Computational notebook: a helical minibinder against an orotidine 5'-phosphate decarboxylase domain

A tyrosine closes one helix of the target site, directly before a glycine, and offers a broad aromatic face with a polar hydroxyl. The target is an orotidine 5'-phosphate decarboxylase domain-containing protein, and the binder is a 64-residue helical minibinder. Nothing described here has been made or tested in a laboratory: structures and binding effects alike are computed.

Target sequence: MIFLFWSIKKFNKLKSIKIMFEKNHGIIIACDVSIDKLEELVEKTYGIEGVVGYKIGANLAIEHGLREIAGKIKKYGLPVIYDHQKAGTDIPRMAEPFAKACKNSGIDSVIIFPQAGPKSELAFIEAIKNNGMIPMVGGEMTHEAYLIEDGGFIKDDAPSMMYEIAAKNNVEYFIIPGNKTEAIKKYHLLLTNMINEPKYCMPGIGRQGGEIEKVFSILRGYNAYAIIGSAIYGSDDIEKAARKFAKEAMEFE
Starting binder sequence: MTEDERLVVRAIRQAREVAEERGDSPYSPPILRVGRRLLRANGFSGFDDDEVAELIDEVADYAD

Predicted structure:
Amino acid sequence: MIFLFWSIKKFNKLKSIKIMFEKNHGIIIACDVSIDKLEELVEKTYGIEGVVGYKIGANLAIEHGLREIAGKIKKYGLPVIYDHQKAGTDIPRMAEPFAKACKNSGIDSVIIFPQAGPKSELAFIEAIKNNGMIPMVGGEMTHEAYLIEDGGFIKDDAPSMMYEIAAKNNVEYFIIPGNKTEAIKKYHLLLTNMINEPKYCMPGIGRQGGEIEKVFSILRGYNAYAIIGSAIYGSDDIEKAARKFAKEAMEFE
Amino acid sequence: MTEDERLVVRAIRQAREVAEERGDSPYSPPILRVGRRLLRANGFSGFDDDEVAELIDEVADYAD
Repeated sequence: MIFLFWSIKKFNKLKSIKIMFEKNHGIIIACDVSIDKLEELVEKTYGIEGVVGYKIGANLAIEHGLREIAGKIKKYGLPVIYDHQKAGTDIPRMAEPFAKACKNSGIDSVIIFPQAGPKSELAFIEAIKNNGMIPMVGGEMTHEAYLIEDGGFIKDDAPSMMYEIAAKNNVEYFIIPGNKTEAIKKYHLLLTNMINEPKYCMPGIGRQGGEIEKVFSILRGYNAYAIIGSAIYGSDDIEKAARKFAKEAMEFE
Repeated sequence: MTEDERLVVRAIRQAREVAEERGDSPYSPPILRVGRRLLRANGFSGFDDDEVAELIDEVADYAD
């Protein structure tokens, strides 16, 4: 008892403001796998320096419940990011019950792609924050034919509008497509004109063609995290693949 | 024991449980990182590996 008090006081550690990630650069592992593969994936990667968190998709949540899935990660002390992107933005009144369910499941951060409009976007940002989680706001996705100009359904400036609304509402974390270099440059310019230190989480790195060195170089001086899926969990050696990407990301730390 | 001290003890004991479950030393770099992360999840940031190792020793001496 005396030594415990003395050790804490000796280290002069005080409770601090919650900071999402332990590093300014790193990788987030996308866990689009079965529950058995999730256990293996986390077990082989949690101890790697530069692995800063895990992203859980809707399929695992639907099949097993989000609380169970989050628990398998949180025991290692790493953040759990829930990505409900394709079904996670609803009418404004649904934001609070959704955010509460995520929080009660042990989620630390929620990704939204707020295509349902600005009132829905605002409601979800507020509900996530008010429940003690961190919103991460997307706009442009990684796949082809997303925007009208590329043969998709989404108005060409809608991603910019989503990012702008998020920036105006004290969102710090933005999801931008890591495989689309010109989009990265465009959104970086947009966001740095609005806020001092936007932070970037980028899917599309690995098998979708995004490369950490190229992407992080564009964002030099800013927090940047690569979201990497099948290039890790689909590799012959999960630990080796994760170490490789984590090492590449940490060159920018 | 204060609430802050209870949270620190809980974080360190959970890191030891991870070490035991995995058959690893509680002083191995991956487990020290787990300890740091669990401390941070409870609002205690800024610990290095040597400091976490010292906490592991002290919590072990606490007689479980």

The tyrosine is target Y76. In the starting model, binder V18 and V34 pack against it, and V34 also reaches target Y46. Around this aromatic pair the contacts are largely charged: binder E21 pairs with target K75, R22 with E43, and R37 with E22. Farther along, binder R40 lies over target I19, F21 and E22, while binder F47 meets target F11. Each candidate below is compared with the best design so far.

1. The first candidate carries P30F/E51K. Engagement of the target by this variant is predicted to wane sharply, so the start stays the best design so far. Binder P30, in helix 2, only grazes target Y46 and G47. Binder E51, in helix 3, packs on target F11 and forms a salt bridge with target K13. With both mutations the model finds no dependable placement. Lysine at 51 would set positive charge against K13, a plausible cause, but the pair cannot be separated.

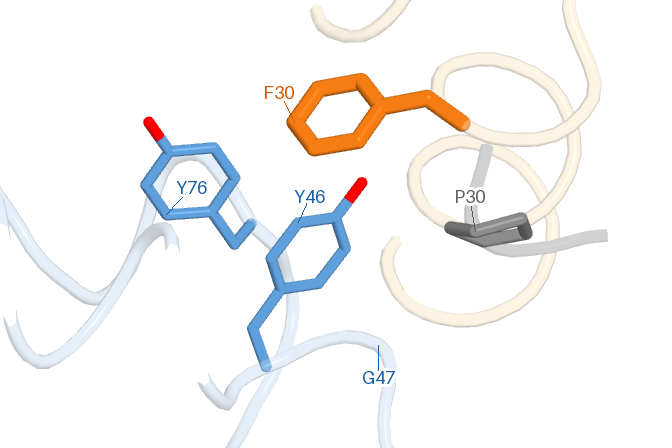
P30F in close-up, with the old side chain gray, the new one orange, and target residues Y46, G47 and Y76 blue. Throughout, dashed lines are the polar contacts of just the one model drawn; only those that persist from model to model count as bonds in the text.

2. The next candidate carries E5D/R37H. For binding to the target, the pair is predicted to be inconsequential, and it is not carried forward. Binder E5 packs on target F5 and I8; D5 instead meets W6 and S7, with hydrogen bonds to S7 and to the backbone of I8. Binder R37 loses its salt bridge with target E22 and its hydrogen bonds to the backbone of Y46 and V51, though H37 still packs on G77 and L78. Binder R36 gains salt bridges with target E22 and E49, which may offset the loss.

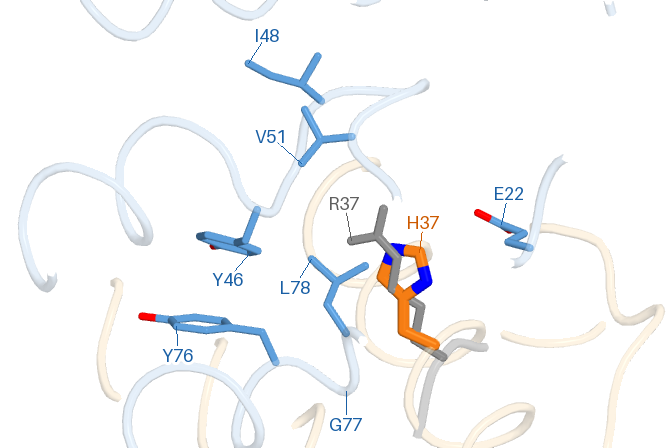
R37H in close-up, with target residues E22, Y46, I48, V51, Y76, G77 and L78.

3. This candidate carries R33W/L38E, both in helix 2. If the binder undergoes these mutations, its complex with the target is predicted to form far less readily; the best design so far stands. Binder R33 hydrogen-bonds to the backbone of target G47 and packs on E49, while binder L38 packs on target G77. Neither new side chain has a trustworthy position. Glutamate at 38 replaces a nonpolar contact with a charge, which may hurt, but the tryptophan could equally be responsible.

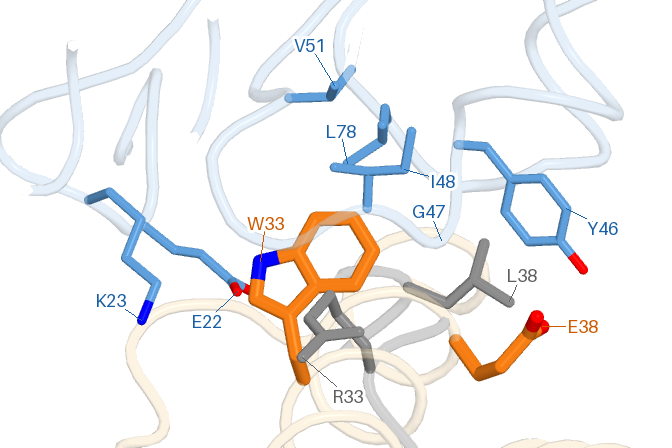
R33W and L38E in close-up, with target residues E22, K23, Y46, G47, I48, V51 and L78.

4. E21Q/V34F binding outlook: likely strongly negative, by prediction. The candidate is dropped. Binder E21, in helix 1, forms a salt bridge with target K75, and binder V34, in helix 2, packs on target Y46 and Y76. The model gives no reliable pose for the pair. Glutamine carries no charge to pair with K75, and phenylalanine is much larger than valine; either change may contribute, and this candidate does not say which dominates.

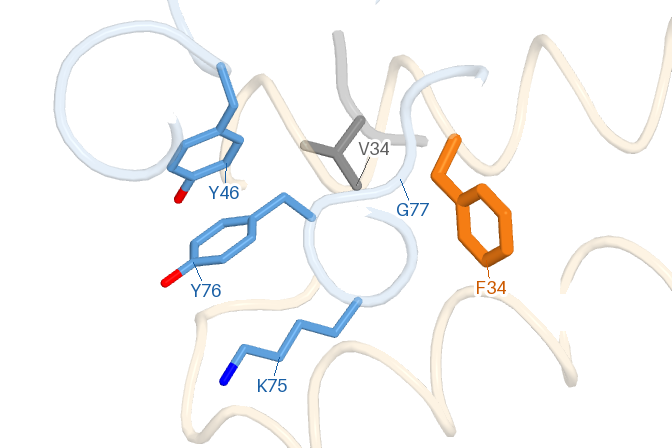
V34F in close-up, with target residues Y46, K75, Y76 and G77.

5. Against the target, L7Y/R37F makes for a much worse binder, according to the prediction, and is not kept. Binder L7 makes only marginal contact with target K15. Binder R37 supplies the salt bridge with target E22, the backbone hydrogen bonds to Y46 and V51, and packing on G77 and L78. No firm pose remains. Losing those polar contacts cannot be the whole story, since R37H also loses them without a predicted cost; phenylalanine, unlike histidine, is wholly nonpolar, which may matter here.

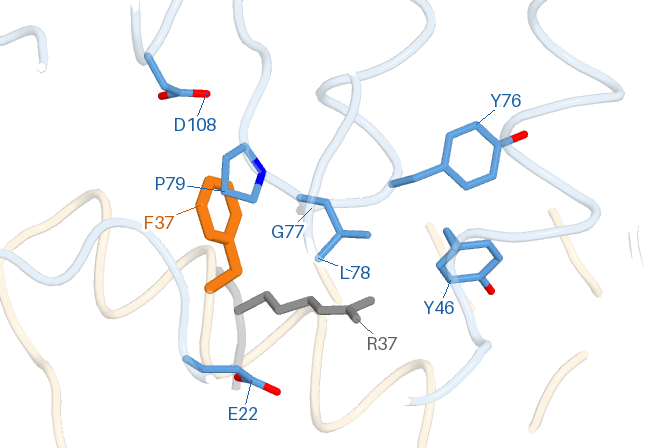
R37F in close-up, with target residues E22, Y46, Y76, G77, L78, P79 and D108.

6. This candidate carries R40F/A41R, neighbors in helix 2. In this variant, the binder's hold on the target is predicted to be much stronger, and both mutations enter the best design so far. Binder R40 hydrogen-bonds to the backbone of target I19 and F21 and packs on I19, F21 and E22; F40 gives up the hydrogen bonds but packs on all three and on L14. Binder A41 has no lasting contact, whereas R41 packs on target G77 and pairs with D108, despite lying near the like-charged K74. The binder also shifts: P30 now packs on target Y46, and R36 takes over the salt bridge with E22 from R37, which also loses its bond to the V51 backbone. A nonpolar ring suits L14 and I19, and a positive charge suits D108, but the two effects are not separated.

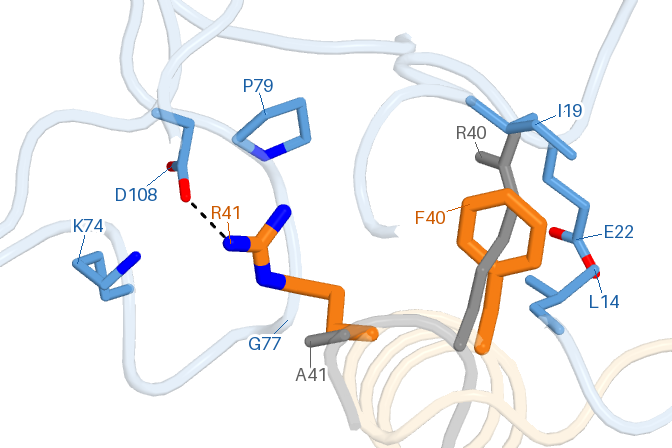
R40F and A41R in close-up, with target residues L14, I19, E22, K74, G77, P79 and D108.

7. Next comes I31M/E58S. Engagement of the target by this variant is predicted to wane, and the best design so far is unchanged. Binder I31 just brushes target Y46, while M31 packs on it properly. Binder E58 has slight contact with target L4 and F5; S58 has equally slight contact with F3 and L4. Elsewhere, binder F44 stops packing on target F11. The contacts do not clearly explain the decline, and the pair leaves its source open.

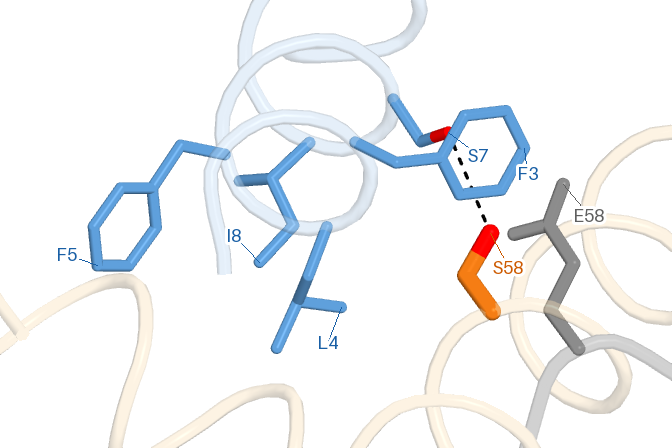
E58S in close-up, with target residues F3, L4, F5, S7 and I8.

8. The candidate is R22D/V34N. For binding to the target, the pair is predicted to be severely harmful, and it is discarded. Binder R22, in helix 1, forms a salt bridge with target E43 and both packs on and hydrogen-bonds to target Y46. Binder V34 packs on target Y46 and Y76. The model cannot place the altered side chains with any assurance. Aspartate would bring negative charge toward E43, a likely source of repulsion, while asparagine makes a nonpolar spot polar; the shares of blame are unknown.

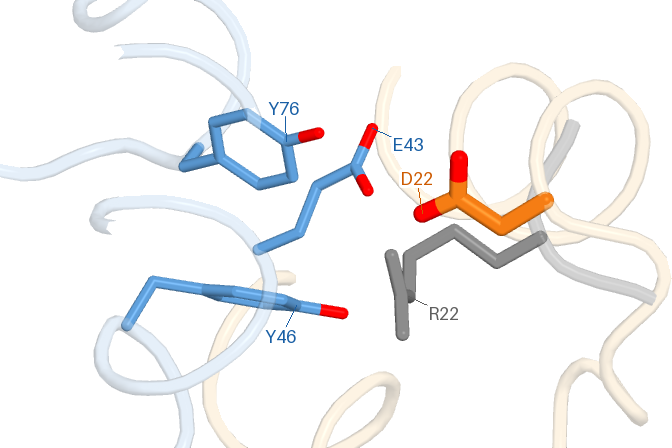
R22D in close-up, with target residues E43, Y46 and Y76.

9. Now R22D is joined by V34L. If the binder undergoes both mutations, its complex with the target is predicted to form far less readily, and neither is carried forward. The contacts at stake are again R22 with target E43 and Y46, and V34 with target Y46 and Y76. No credible arrangement emerges. Leucine, unlike asparagine, is nonpolar, so polarity at 34 is not needed for failure. Aspartate facing E43 remains a reasonable suspect, though not an isolated one.

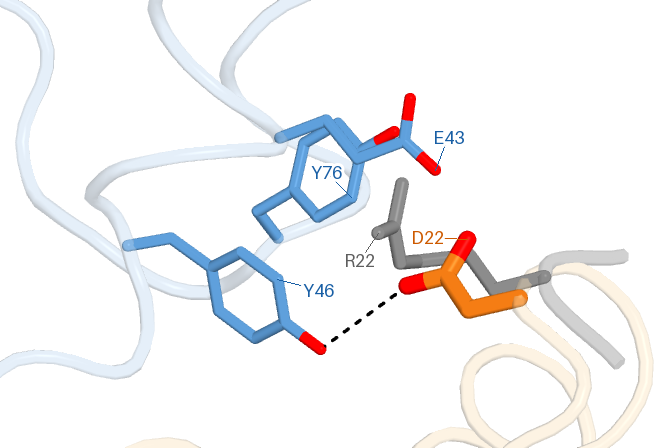
R22D in close-up, in the candidate that also carries V34L, with target residues E43, Y46 and Y76.

10. R22K is tried alone. R22K binding outlook: likely neutral, by prediction, so the best design so far keeps its arginine. Lysine preserves the salt bridge with target E43 and the packing on Y46. It loses the hydrogen bond to Y46 but gains one to Y76, along with packing there. Both side chains are positively charged, which probably explains why the exchange is tolerated.

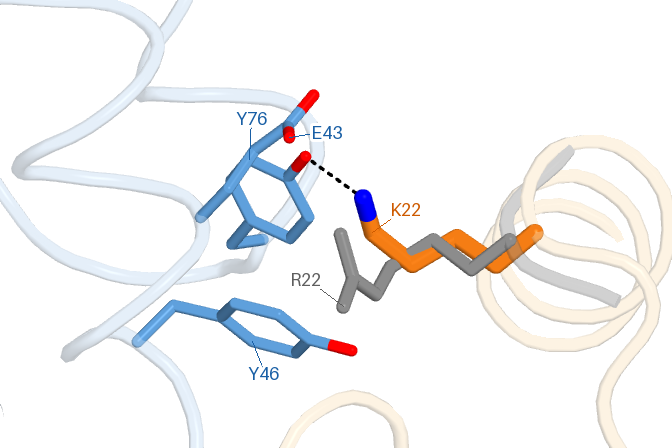
R22K in close-up, with target residues E43, Y46 and Y76.

11. R33N is another single mutation. Against the target, it makes for a worse binder in the prediction, and it is not adopted. Binder R33 hydrogen-bonds to the backbone of target G47 and both packs on and pairs with E49. N33 keeps only the bond to the G47 backbone, and binder R36 loses its own salt bridge with E49. Asparagine is shorter as well as uncharged, so lost packing on E49 may account for the decline.

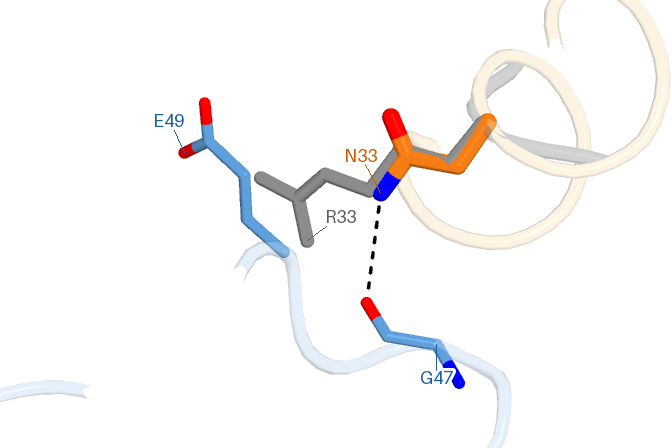
R33N in close-up, with target residues G47 and E49.

12. This candidate carries V34F/F47W. In this variant, the binder's hold on the target is predicted to be much weaker, and the design reverts. Binder V34 packs on target Y46 and Y76; binder F47, in a loop, packs on target F11. Neither replacement settles into a convincing pose. Both are larger than the residues they replace, so crowding is possible, but the candidate cannot tell one position from the other.

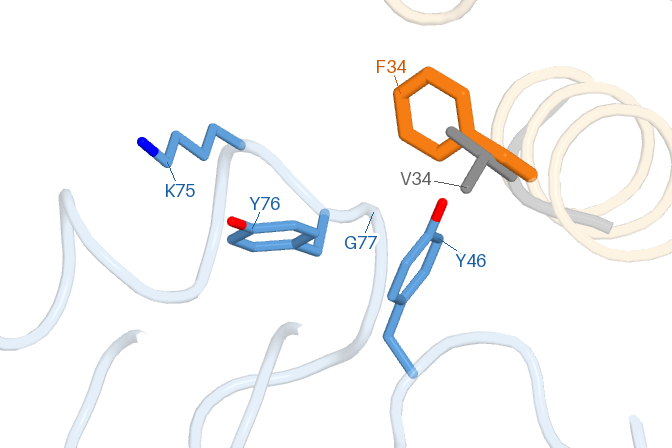
V34F in close-up, in the candidate that also carries F47W, with target residues Y46, K75, Y76 and G77.

13. The mutations are G43W/E58L. Engagement of the target by this variant is predicted to wane, and the best design so far remains. Binder G43, in a loop, shares a backbone-to-backbone hydrogen bond with target L14. W43 loses it and packs on L14 and K18 instead. Binder L58 merely skims target I2, where E58 had slight contact with L4 and F5. Binder R37 gains a hydrogen bond to the V51 backbone. The lost bond at L14 may outweigh these gains, though E58L is not ruled out.

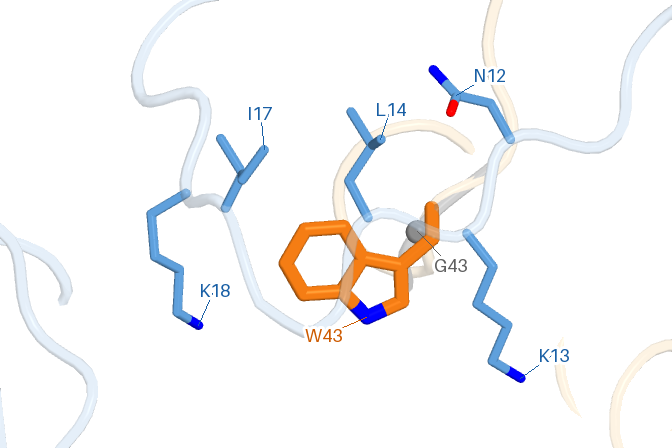
G43W in close-up, with target residues N12, K13, L14, I17 and K18.

14. The candidate is R22T/V34L. For binding to the target, the pair is predicted to be severely harmful, and it is rejected. Again the affected contacts are R22 with target E43 and Y46, and V34 with target Y46 and Y76, and again no pose can be trusted. Threonine is uncharged and cannot form the salt bridge with E43, a probable handicap. V34L is present here as in candidate 9, so it may also be at fault.

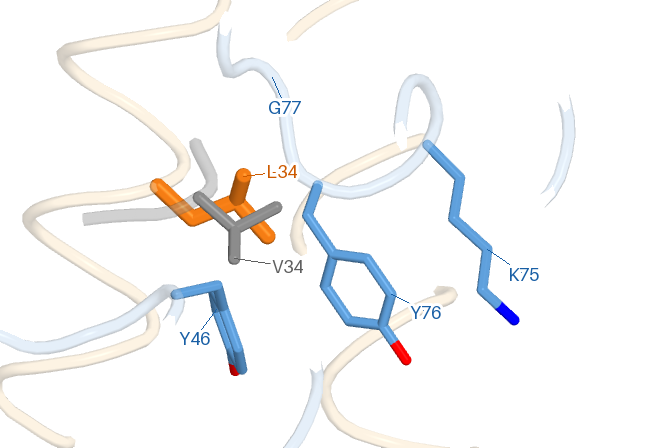
V34L in close-up, with target residues Y46, K75, Y76 and G77.

15. R33L stands alone. If the binder undergoes this mutation, its complex with the target is predicted to form more readily, and L33 joins the best design so far. The arginine's hydrogen bond to the G47 backbone and its salt bridge with target E49 disappear, yet L33 packs on both residues. Binder R37 adds hydrogen bonds to the backbone of target E49 and V51. Leucine keeps the packing that asparagine loses, which suggests that contact area matters more here than charge.

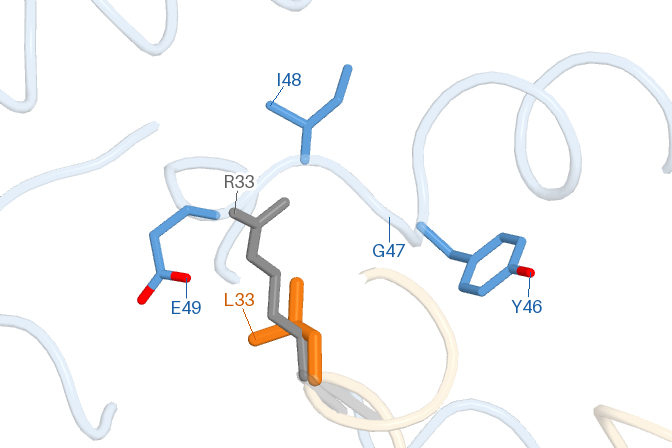
R33L in close-up, with target residues Y46, G47, I48 and E49.

16. R41F/Y62N binding outlook: likely negative, by prediction. Both mutations are left out. Binder R41 hydrogen-bonds to the backbone of target M20, packs on G77 and pairs with D108; F41 packs on G77, L78 and P79 only. Binder Y62 lightly touches target M1 and I2, while N62 hydrogen-bonds to the M1 backbone. Some contacts appear elsewhere, but binder F40 loses target L14 and S45 loses its backbone bond with N12. Phenylalanine has no charge to offer D108, a likely part of the cost.

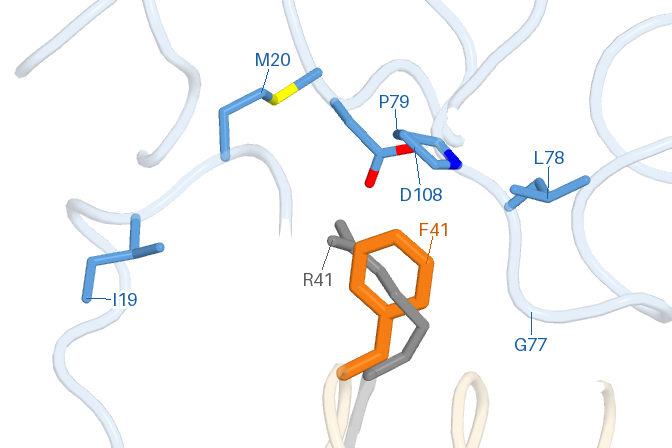
R41F in close-up, with target residues I19, M20, G77, L78, P79 and D108.

17. F44L is tested singly. Against the target, it makes for an essentially unchanged binder, by prediction, and F44 is retained. Binder F44 packs on target F11; L44 has only faint contact with L14, K15 and S16. Binder D4 trades its salt bridge with target K13 for one with K15, and R22 lets go of Y46. In return, the backbones of binder G43 and G46 form hydrogen bonds to target S16 and K13, which may compensate.

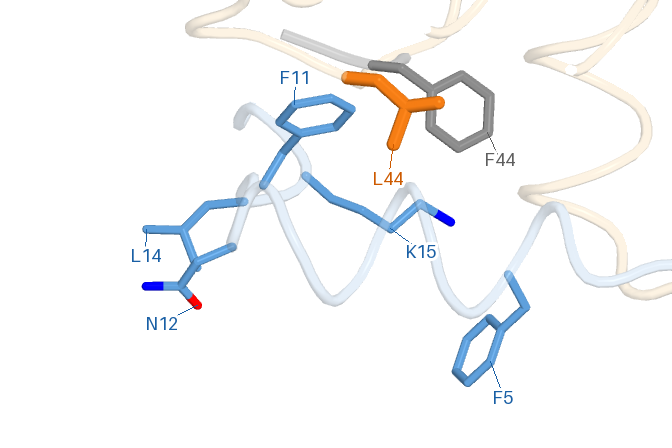
F44L in close-up, with target residues F5, F11, N12, L14 and K15.

18. This candidate carries R22K/P30V. In this variant, the binder's hold on the target is predicted to be stronger, and both mutations are accepted. K22 forms a salt bridge with target E43, packs on Y46 and Y76, and hydrogen-bonds to Y76. V30 packs on target Y46, as P30 did. Binder L38 now also packs on target Y76 and E51 on F11, while R37 loses its bond to the E49 backbone. R22K alone is neutral in an earlier background, so P30V or the changed background may matter; the contacts do not decide.

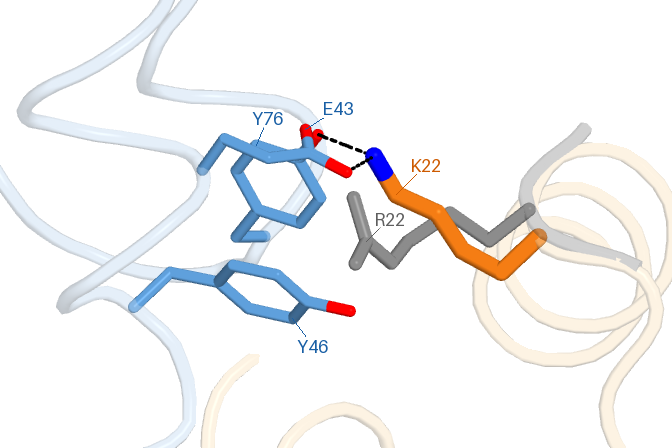
R22K in close-up, in the candidate that also carries P30V, with target residues E43, Y46 and Y76.

The last candidate is the best overall, predicted to bind far better than the start. It carries R22K, P30V, R33L, R40F and A41R.

Final binder sequence: MTEDERLVVRAIRQAREVAEEKGDSPYSPVILLVGRRLLFRNGFSGFDDDEVAELIDEVADYAD

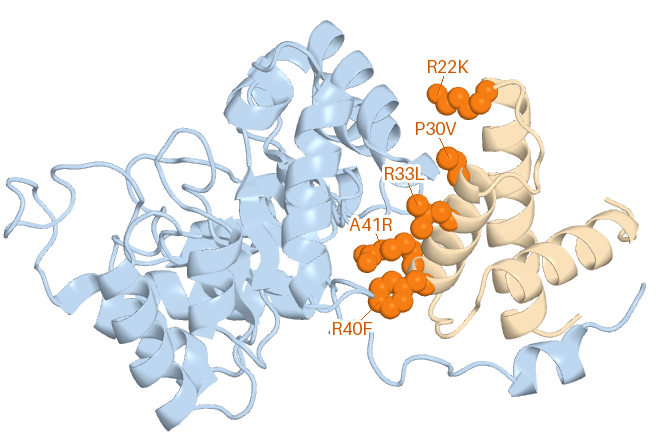
The whole final complex, with the target pale blue, the binder pale orange, and the side chains that differ from the start shown as orange spheres.

What the predictions favor for this target is a mostly nonpolar helix 2 with charges placed at particular partners. Facing target Y46 and Y76, binder position 34 favors valine: phenylalanine, leucine and asparagine all appear in failed candidates, though never alone. Position 22 favors a positive charge near target E43, as lysine or arginine; aspartate and threonine fail only in combination with changes at 34. Position 33 favors leucine, which packs on target G47 and E49, over arginine, and arginine over asparagine.

At position 40, a phenylalanine suits target L14, F21 and E22, and at 41 an arginine suits D108, although these two arrive together. Position 37 is best left as arginine: histidine is tolerated alongside E5D, but phenylalanine sits in a failed pair. Keeping glutamate at 21 and 51, near target K75 and K13, and leucine at 38 is prudent, with the evidence again coming from pairs. The loop prefers glycine at 43, more tentatively, and accepts leucine at 44. The main things to avoid are negative charge near E43, positive charge near K13, and extra bulk against the two tyrosines.